The target is a DUF4251 domain-containing protein from Daejeonella sp.

Target sequence: MKILKNSFRICLLMLFAILSQSLQAQTRAQKKQAEIKKLIESKNYVFIAESANPLSGSSIRLTSIYFLKINKDSLDSHLPYFGVAFRAPMGTTESPLSFFSTDFNYSMKESKKGTFQVKIRINKPEDPDLMMLSVSNSGYATLTVNSMDRQTISFYGEIVSADFLKKQ

Starting minibinder sequence: QPPPPRYSYHRFYVKADAPLEEIQNAAVQALQEMGGGFNLTPSSKEPNEDGEYVFMVFIPGSLDDLLRRLRRHLERRGIRYEIRRA

Predicted starting complex, target first:
């Protein structure tokens, strides 16, 4: 009878340890989602691109720092382009996805699973004209860039605090 | 961190026993191997009077490197070709 009573106590202790570890993991995940939600709602964050997925050709791993920075009333885009264009860029030495804007519309929707869909319609410059972010609750994201003059391109990466670029 | 790449504009001409789409796909493969960004623009869906397709390319890399790679891709596809640069 003593052996069964001690085995029961050991099983209860193991159960509490398992439940404690599960609660800690759930709390970290909830904290991360809340952090991501706060960034998206504040319109003060950076998307860091880790790969490009052009319409034509293979996916490309990015080894330099490429980003889209959103600061409430401004967009600062430093992204490469890979693909077929309907009109050749003229009068510039920079990527057509490298630009600064203070004239755009920003909207956000949250889905059932706590993911975010961000739509950015850019009025100036007129190309690109639409950027869409699909953001997971862990901060991984896909950026889709639509242009009048070139094939659509997407980027896979993650949402980070605006402070990330200051620490570079 | 290196400075942003500076892009330059180039034109080249391809006469080949393949349709535009196949030549364009070979050029995209060649451009992706170079590792830089690019904009590739065929000037027309139809060849010029000499039977050449005209391409404009906006790249941070060299046209010489692109054309070397493009020749290899066309050869691997079994395409007979002539390439002329502006």
């Amino acid at each position: 009878m003593k052996i069964l009573k001690n085995s029961f106590r050991i099983c209860l202790l193991m159960l509490f340890a398992i439940l404690s570890q599960s609660l800690q993991a759930q709390t970290r995940a909830q904290k991360k989602q809340a952090e991501i939600k706060k960034l998206i709602e504040s319109k003060n964050y950076v998307f860091i691109a880790e790969s490009a997925n052009p319409l034509s050709g293979s996916s490309i791993r990015l080894t330099s720092i490429y980003f889209l920075k959103i600061n409430k009333d401004s967009l600062d885009s430093h992204l490469p382009y890979f693909g077929v264009a309907f009109r050749a860029p003229m009068g510039t030495t920079e990527s057509p996805l490298s630009f600064f804007s203070t004239d755009f519309n920003y909207s956000m929707k949250e889905s059932k699973k706590g993911t975010f869909q961000v739509k950015i319609r850019i009025n100036k410059p007129e190309d690109p004209d639409l950027m869409m972010l699909s953001v997971s609750n862990s901060g991984y994201a896909t950026l889709t860039v639509n242009s009048m003059d070139r094939q659509t391109i997407s980027f896979y990466g993650e949402i980070v605090s605006a402070d990330f670029l200051k620490k570079q | 961190q290196p400075p942003p790449p500076r892009y330059s504009y180039h034109r080249f001409y391809v006469k080949a026993d393949a349709p535009l789409e196949e030549i364009q796909n070979a050029a995209v493969q060649a451009l992706q191997e170079m590792g830089g960004g690019f904009n590739l623009t065929p000037s027309s869906k139809e060849p010029n009077e000499d039977g050449e397709y005209v391409f404009m390319v906006f790249i941070p890399g060299s046209l010489d490197d692109l054309l070397r790679r493009l020749r290899r891709h066309l050869e691997r596809r079994g395409i007979r070709y002539e390439i002329r640069r502006a």

All structures and effects on binding described here are computed, and none has been tested experimentally.

The first mutant takes the starting design as its template and carries F38->I, L40->E and T41->S. With these replacements in place, predicted binding falls sharply. In the template, all three positions lie on the binder's second strand: F38 and L40 form backbone hydrogen bonds with target Y81, G83 and A85, while T41 rests against target A85 and R87. The mutant cannot be placed reliably on the target. The strand pairing may be disrupted, but no single replacement can be blamed.

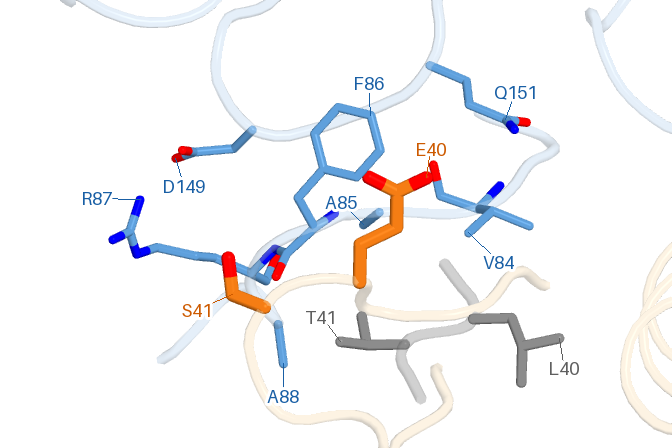
T41->S and L40->E are laid onto the template's pose near target V84, A85 and R87, with old side chains gray, new ones orange and target residues blue. Here and below, any dashes link polar atoms that lie close in one sampled model; some don't hold up in repeat predictions, and the text doesn't count them.

The replacement F58->Y, on the binder's third strand, plausibly weakens binding, according to the prediction. F58 lies against the target loop at P89, T92, T93 and E94. Tyrosine adds hydrogen bonds to the backbone of T92 and T93 but loses E94, and binder Y9 and N39 also give up contacts. The new polar bonds apparently do not make up for the poorer fit nearby.

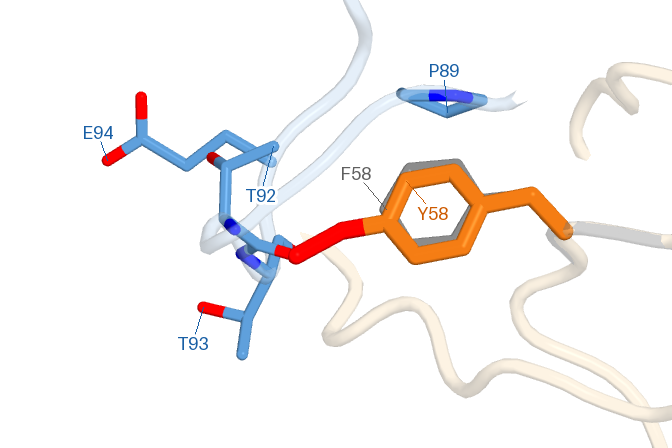
F58->Y is shown with target P89, T92, T93 and E94.

After F38->Y alone, modeled binding deteriorates. Tyrosine keeps the backbone bonds to target Y81 and G83 and the contact with F82 and G83, while its hydroxyl gains no partner. Binder T41 loses touch with target R87, but the contacts otherwise offer little explanation.

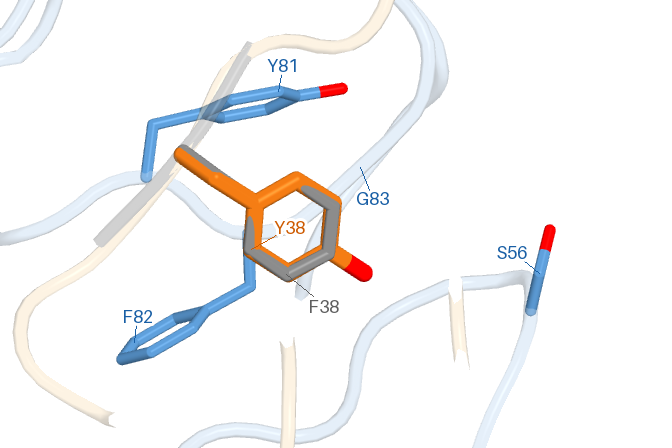
F38->Y is shown with target S56, Y81, F82 and G83.

If Q24->E is made, the template is expected to remain by far the better binder. Q24, on the binder's first helix, sits against target V84, and with glutamate there the complex has no dependable structure. Since the two side chains are nearly the same shape, the likely cost is a negative charge beside a hydrophobic residue.

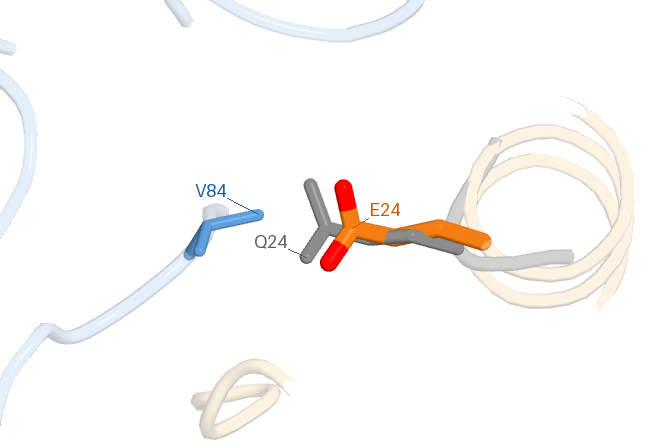
Q24->E is shown with target V84.

For the pair F38->Y and P42->W, predicted binding suffers badly. Binder P42, on the second strand, only grazes target V84 and A85, and the mutant finds no convincing binding arrangement. Because F38->Y alone retains the strand pairing, the bulky tryptophan probably accounts for the additional damage, although it is not tried separately.

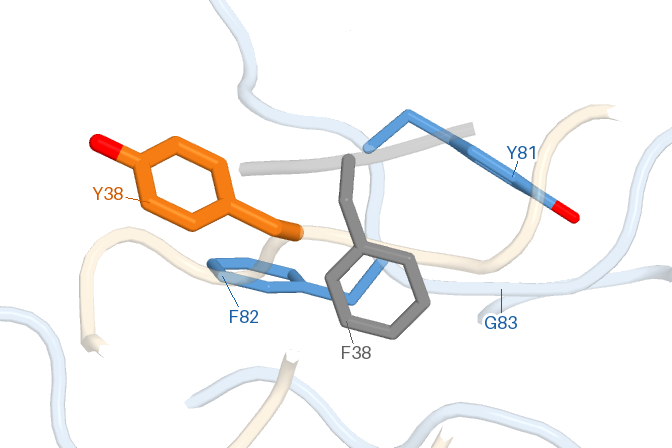
F38->Y is laid onto the template's pose beside target Y81, F82 and G83.

When introduced together, Y7->W, F38->Y and N39->Q improve predicted binding, and this mutant becomes the template. W7, in the binder's N-terminal loop, keeps the backbone bond to target T93 and extends its contact from T93, E94 and S95 to P96, which binder F58 now also reaches. Q39 gives up target P89 but holds Y81, A85, P96 and the hydrogen bond to R150. Y38 makes the same contacts as F38. Elsewhere, binder Y9 loses target M90, and binder Q32 loses target G57 and S58. As F38->Y is unfavorable alone, the gain may come from positions 7 and 39, perhaps through fuller coverage of P96, but their shares are unresolved.

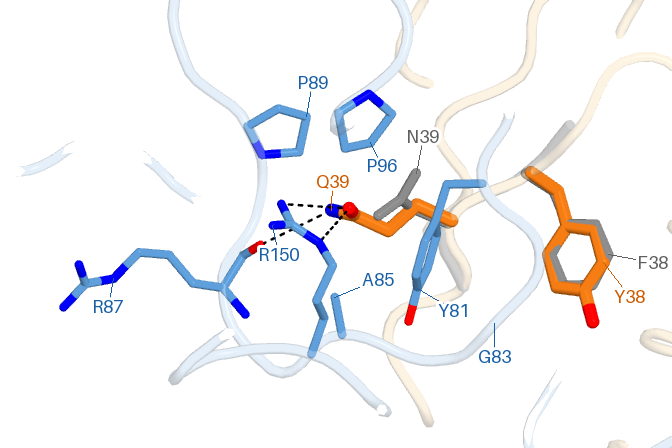
N39->Q and F38->Y are shown with target Y81, G83, A85, P96 and R150.

With R6->E in place, computed binding stays about level, and the template is kept. Both side chains lie against target T93, suggesting that this loop contact does not depend on charge. Binder Y9 loses target P89 and binder F58 loses target T93, at no clear cost.

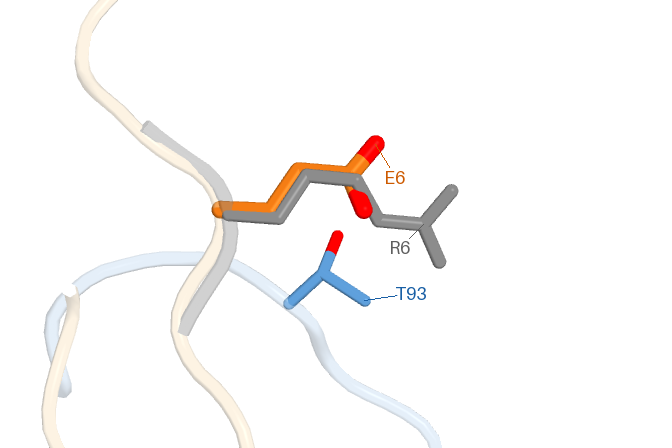
R6->E is shown with target T93.

The mutant carrying R6->N and G37->L is predicted to bind much worse. Binder R6 contacts target T93, and binder G37, just before the second strand, brushes target Y81 and F82. The mutant's position on the target is too uncertain to yield contacts. Given that position 6 accepts glutamate, G37->L is the likelier cause: leucine could crowd the target or prevent a backbone turn that glycine allows.

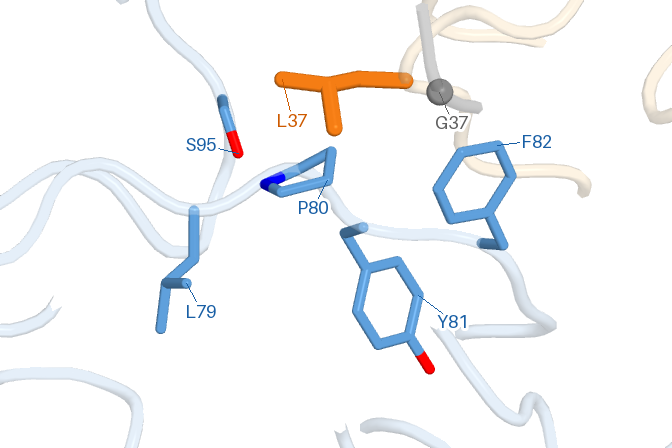
G37->L is laid onto the template's pose near target P80, Y81 and F82.

After L66->F, modeled binding improves, and the replacement is carried forward. Neither residue at this position in the binder's second helix makes lasting contact with the target. However, binder Q32 recovers target G57 and its hydrogen bond to the S58 backbone, and binder T41 touches target R87, while binder P42 loosens from target V84. The larger ring may act indirectly by adjusting the binder's internal packing.

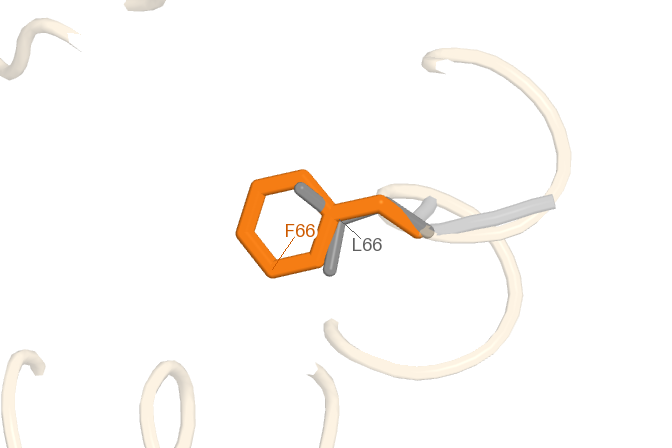
L66->F is shown, with no target residue close enough to be drawn.

If G36->Y, L40->Y and F58->M are combined, the template is expected to bind far better than the mutant. F58 spans target P89, T92, T93, E94 and P96, whereas methionine reaches only T92. Y40 preserves the backbone bonds to target G83 and A85, and Y36 merely skims target F82. The binder shifts, and its R6 and Q32 lose contacts with target T93, G57 and S58. Removal of the broad ring at 58 is a plausible contributor, though either tyrosine could also displace the binder.

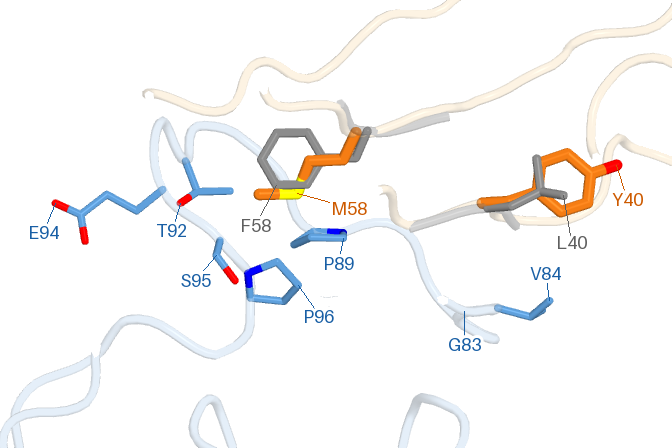
F58->M and L40->Y are shown with target G83, V84, P89, T92, E94 and P96.

In the case of Q32->F with G37->P, predicted binding suffers heavily. Q32, on the binder's first helix, hydrogen-bonds to the backbone of target S56 and S58 and lies against G57 and I60. No reliable complex emerges for the mutant. Phenylalanine cannot form those side-chain bonds, and proline restricts the backbone where binder G37 approaches target Y81 and F82, so either could be responsible.

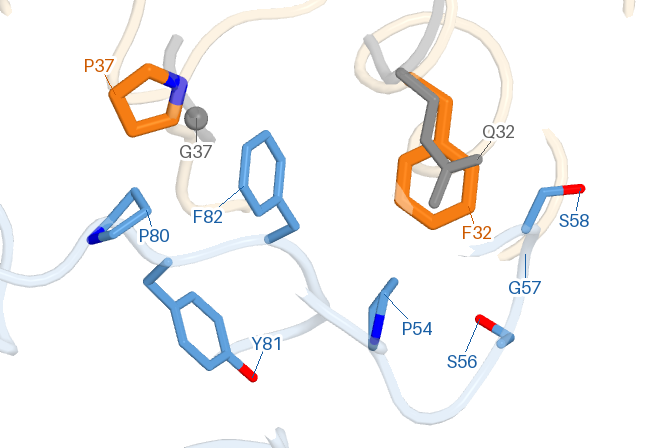
Q32->F and G37->P are shown with target S56, G57, S58, Y81 and F82.

When introduced into the template, W7->Y, Q39->V and P42->G greatly impair modeled binding. Y7 no longer reaches target P96, and G42 has no steady partner. V39 loses the glutamine's contacts, including the bond to target R150, and instead forms the backbone bonds to target G83 and A85 that binder L40 makes in the template. Binder Y38 loses its bond to target Y81, while binder V28 and Q32 move onto target F82. This pattern suggests that the paired strand slips out of register, although the replacement driving it is not isolated.

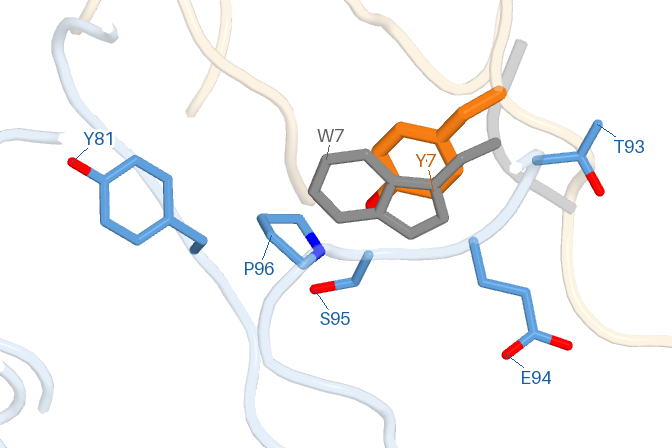
W7->Y is shown with target Y81, T93, E94, S95 and P96.

With P42->V in place, predicted binding is essentially unchanged, and the template stands. Proline makes only marginal contact with target V84 and A85, and valine only with A85. The position appears peripheral enough to accept another compact side chain.

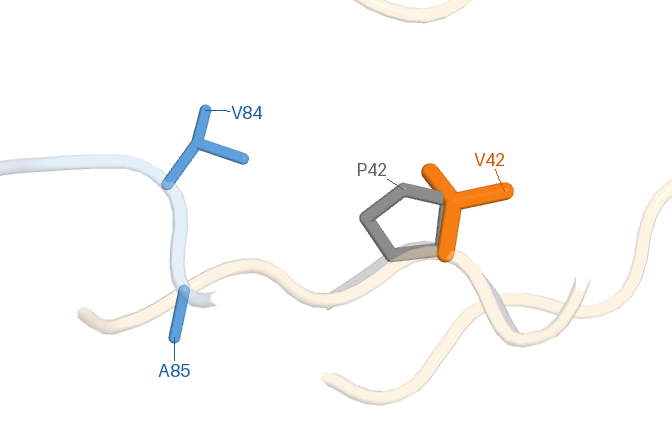
P42->V is shown with target V84 and A85.

The combination of W7->Y, Y38->F and Q39->D is predicted to bind the target much more weakly. The template's contacts with target Y81, P96 and R150 cannot be followed in the mutant, whose placement is uncertain. Since binder Y7 and F38 both occur in the starting design, suspicion falls on aspartate, with the caveat that F66 is now present too. Pairing with target R150 might seem attractive, but a charge may be poorly accommodated among target Y81, A85 and P96.

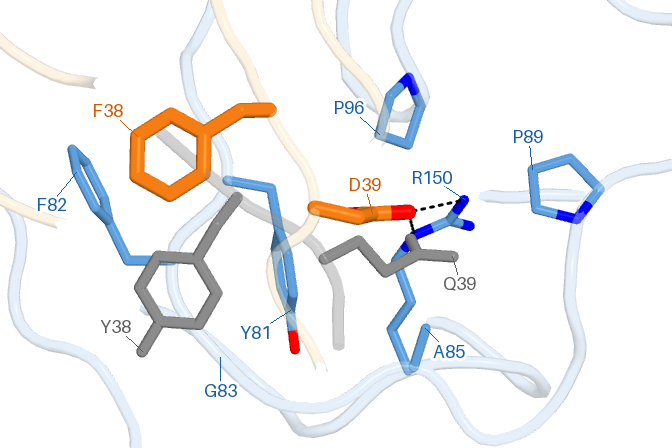
Q39->D and Y38->F are shown with target Y81, F82, G83, A85, P96 and R150.

After R11->Y and M56->N, computed binding improves, and both pass into the template. On the binder's first strand, R11 has no stable contact with the target, whereas Y11 lightly touches target A88. On the third strand, N56 lies against the same alanine, as methionine did. These small differences do not explain the gain or show which replacement provides it.

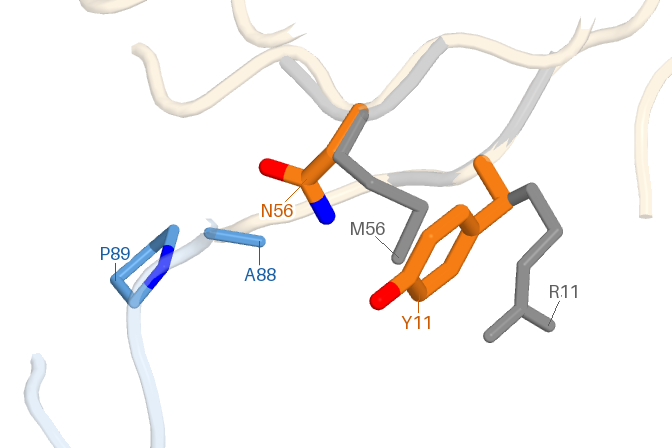
M56->N and R11->Y are shown with target A88 and P89.

If Q1->S and N56->H are made, the template is expected to stay the better binder. S1 gives up the faint contact of the binder's N-terminus with target I65 and Q168. H56 loses target A88, and binder T41 also loses target A85 and A88. The rigid imidazole may fit here less well than methionine or asparagine, though an effect of Q1->S is not excluded.

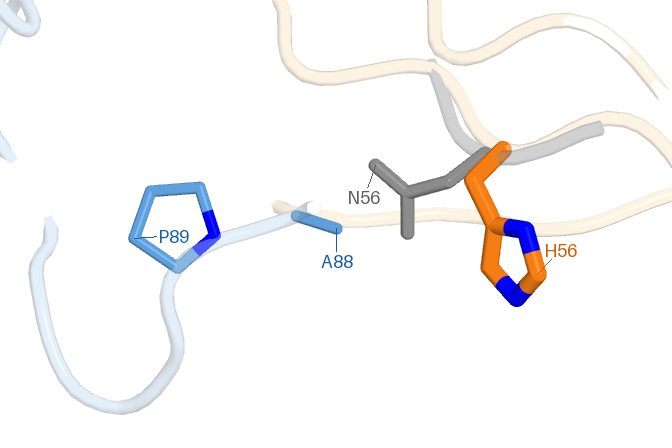
N56->H is shown with target A88 and P89.

With L40->F, predicted binding suffers greatly. Binder L40 pairs through its backbone with target G83 and A85, whereas F40 bonds to the backbone of target T92 and rests on T93. The binder has moved, and its R6, Q24 and Q32 lose target T93, V84 and S56, respectively. Side-chain shape thus seems to matter even where the interface bonds come from the backbone, consistent with the shift in the mutant containing L40->Y.

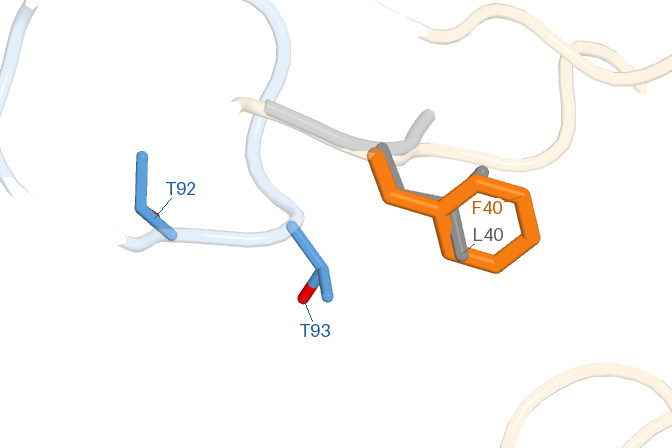
L40->F is shown with target T92 and T93, with the template laid onto the mutant's pose.

The best design overall carries Y7->W, R11->Y, F38->Y, N39->Q, M56->N and L66->F. It is predicted to bind far better than the starting design, and its interface is modeled with confidence.

Final sequence: QPPPPRWSYHYFYVKADAPLEEIQNAAVQALQEMGGGYQLTPSSKEPNEDGEYVFNVFIPGSLDDFLRRLRRHLERRGIRYEIRRA

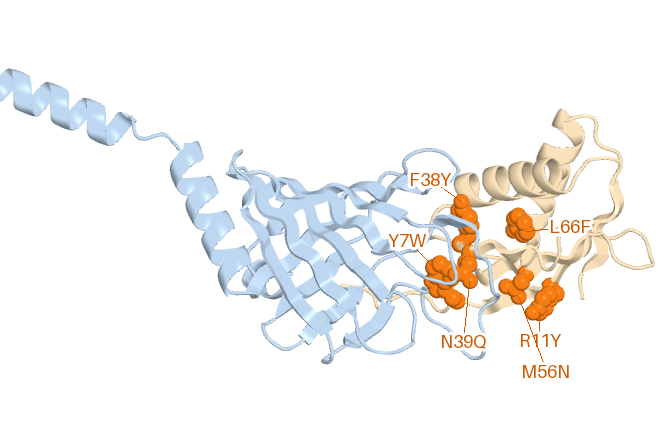
The whole final complex is shown with the target pale blue, the binder pale orange and the side chains that differ from the start as orange spheres.

For this target, the predictions favor a binder strand that pairs in register with target Y81, G83 and A85 through the backbones of positions 38 and 40. The better designs have an aromatic residue at 38 against target F82 and leucine at 40. Between them, a neutral amide at 39 lies against target Y81, A85 and P96 and hydrogen-bonds to R150, while binder T41 covers target A85, R87 and A88.

Along the target loop from A88 to P96, the models prefer broad rings, with tryptophan at binder position 7 and phenylalanine at 58. Binder Y9 rests on target P89, and asparagine at 56 meets target A88 alongside tyrosine at 11. The first helix supplies neutral glutamines, Q24 against target V84 and Q32 bonded to the backbone of target S56 and S58. Phenylalanine at 66 helps from outside the interface, while position 6 tolerates glutamate and position 42 valine.

The predictions argue most directly against glutamate at 24, phenylalanine at 40 and tyrosine at 58. Tyrosine at 38 is unfavorable alone, despite its presence in the final design. On weaker evidence from combined replacements, they also discourage replacing G37 or Q32, aspartate or valine at 39, glutamate or tyrosine at 40, tryptophan at 42, histidine at 56 and methionine at 58.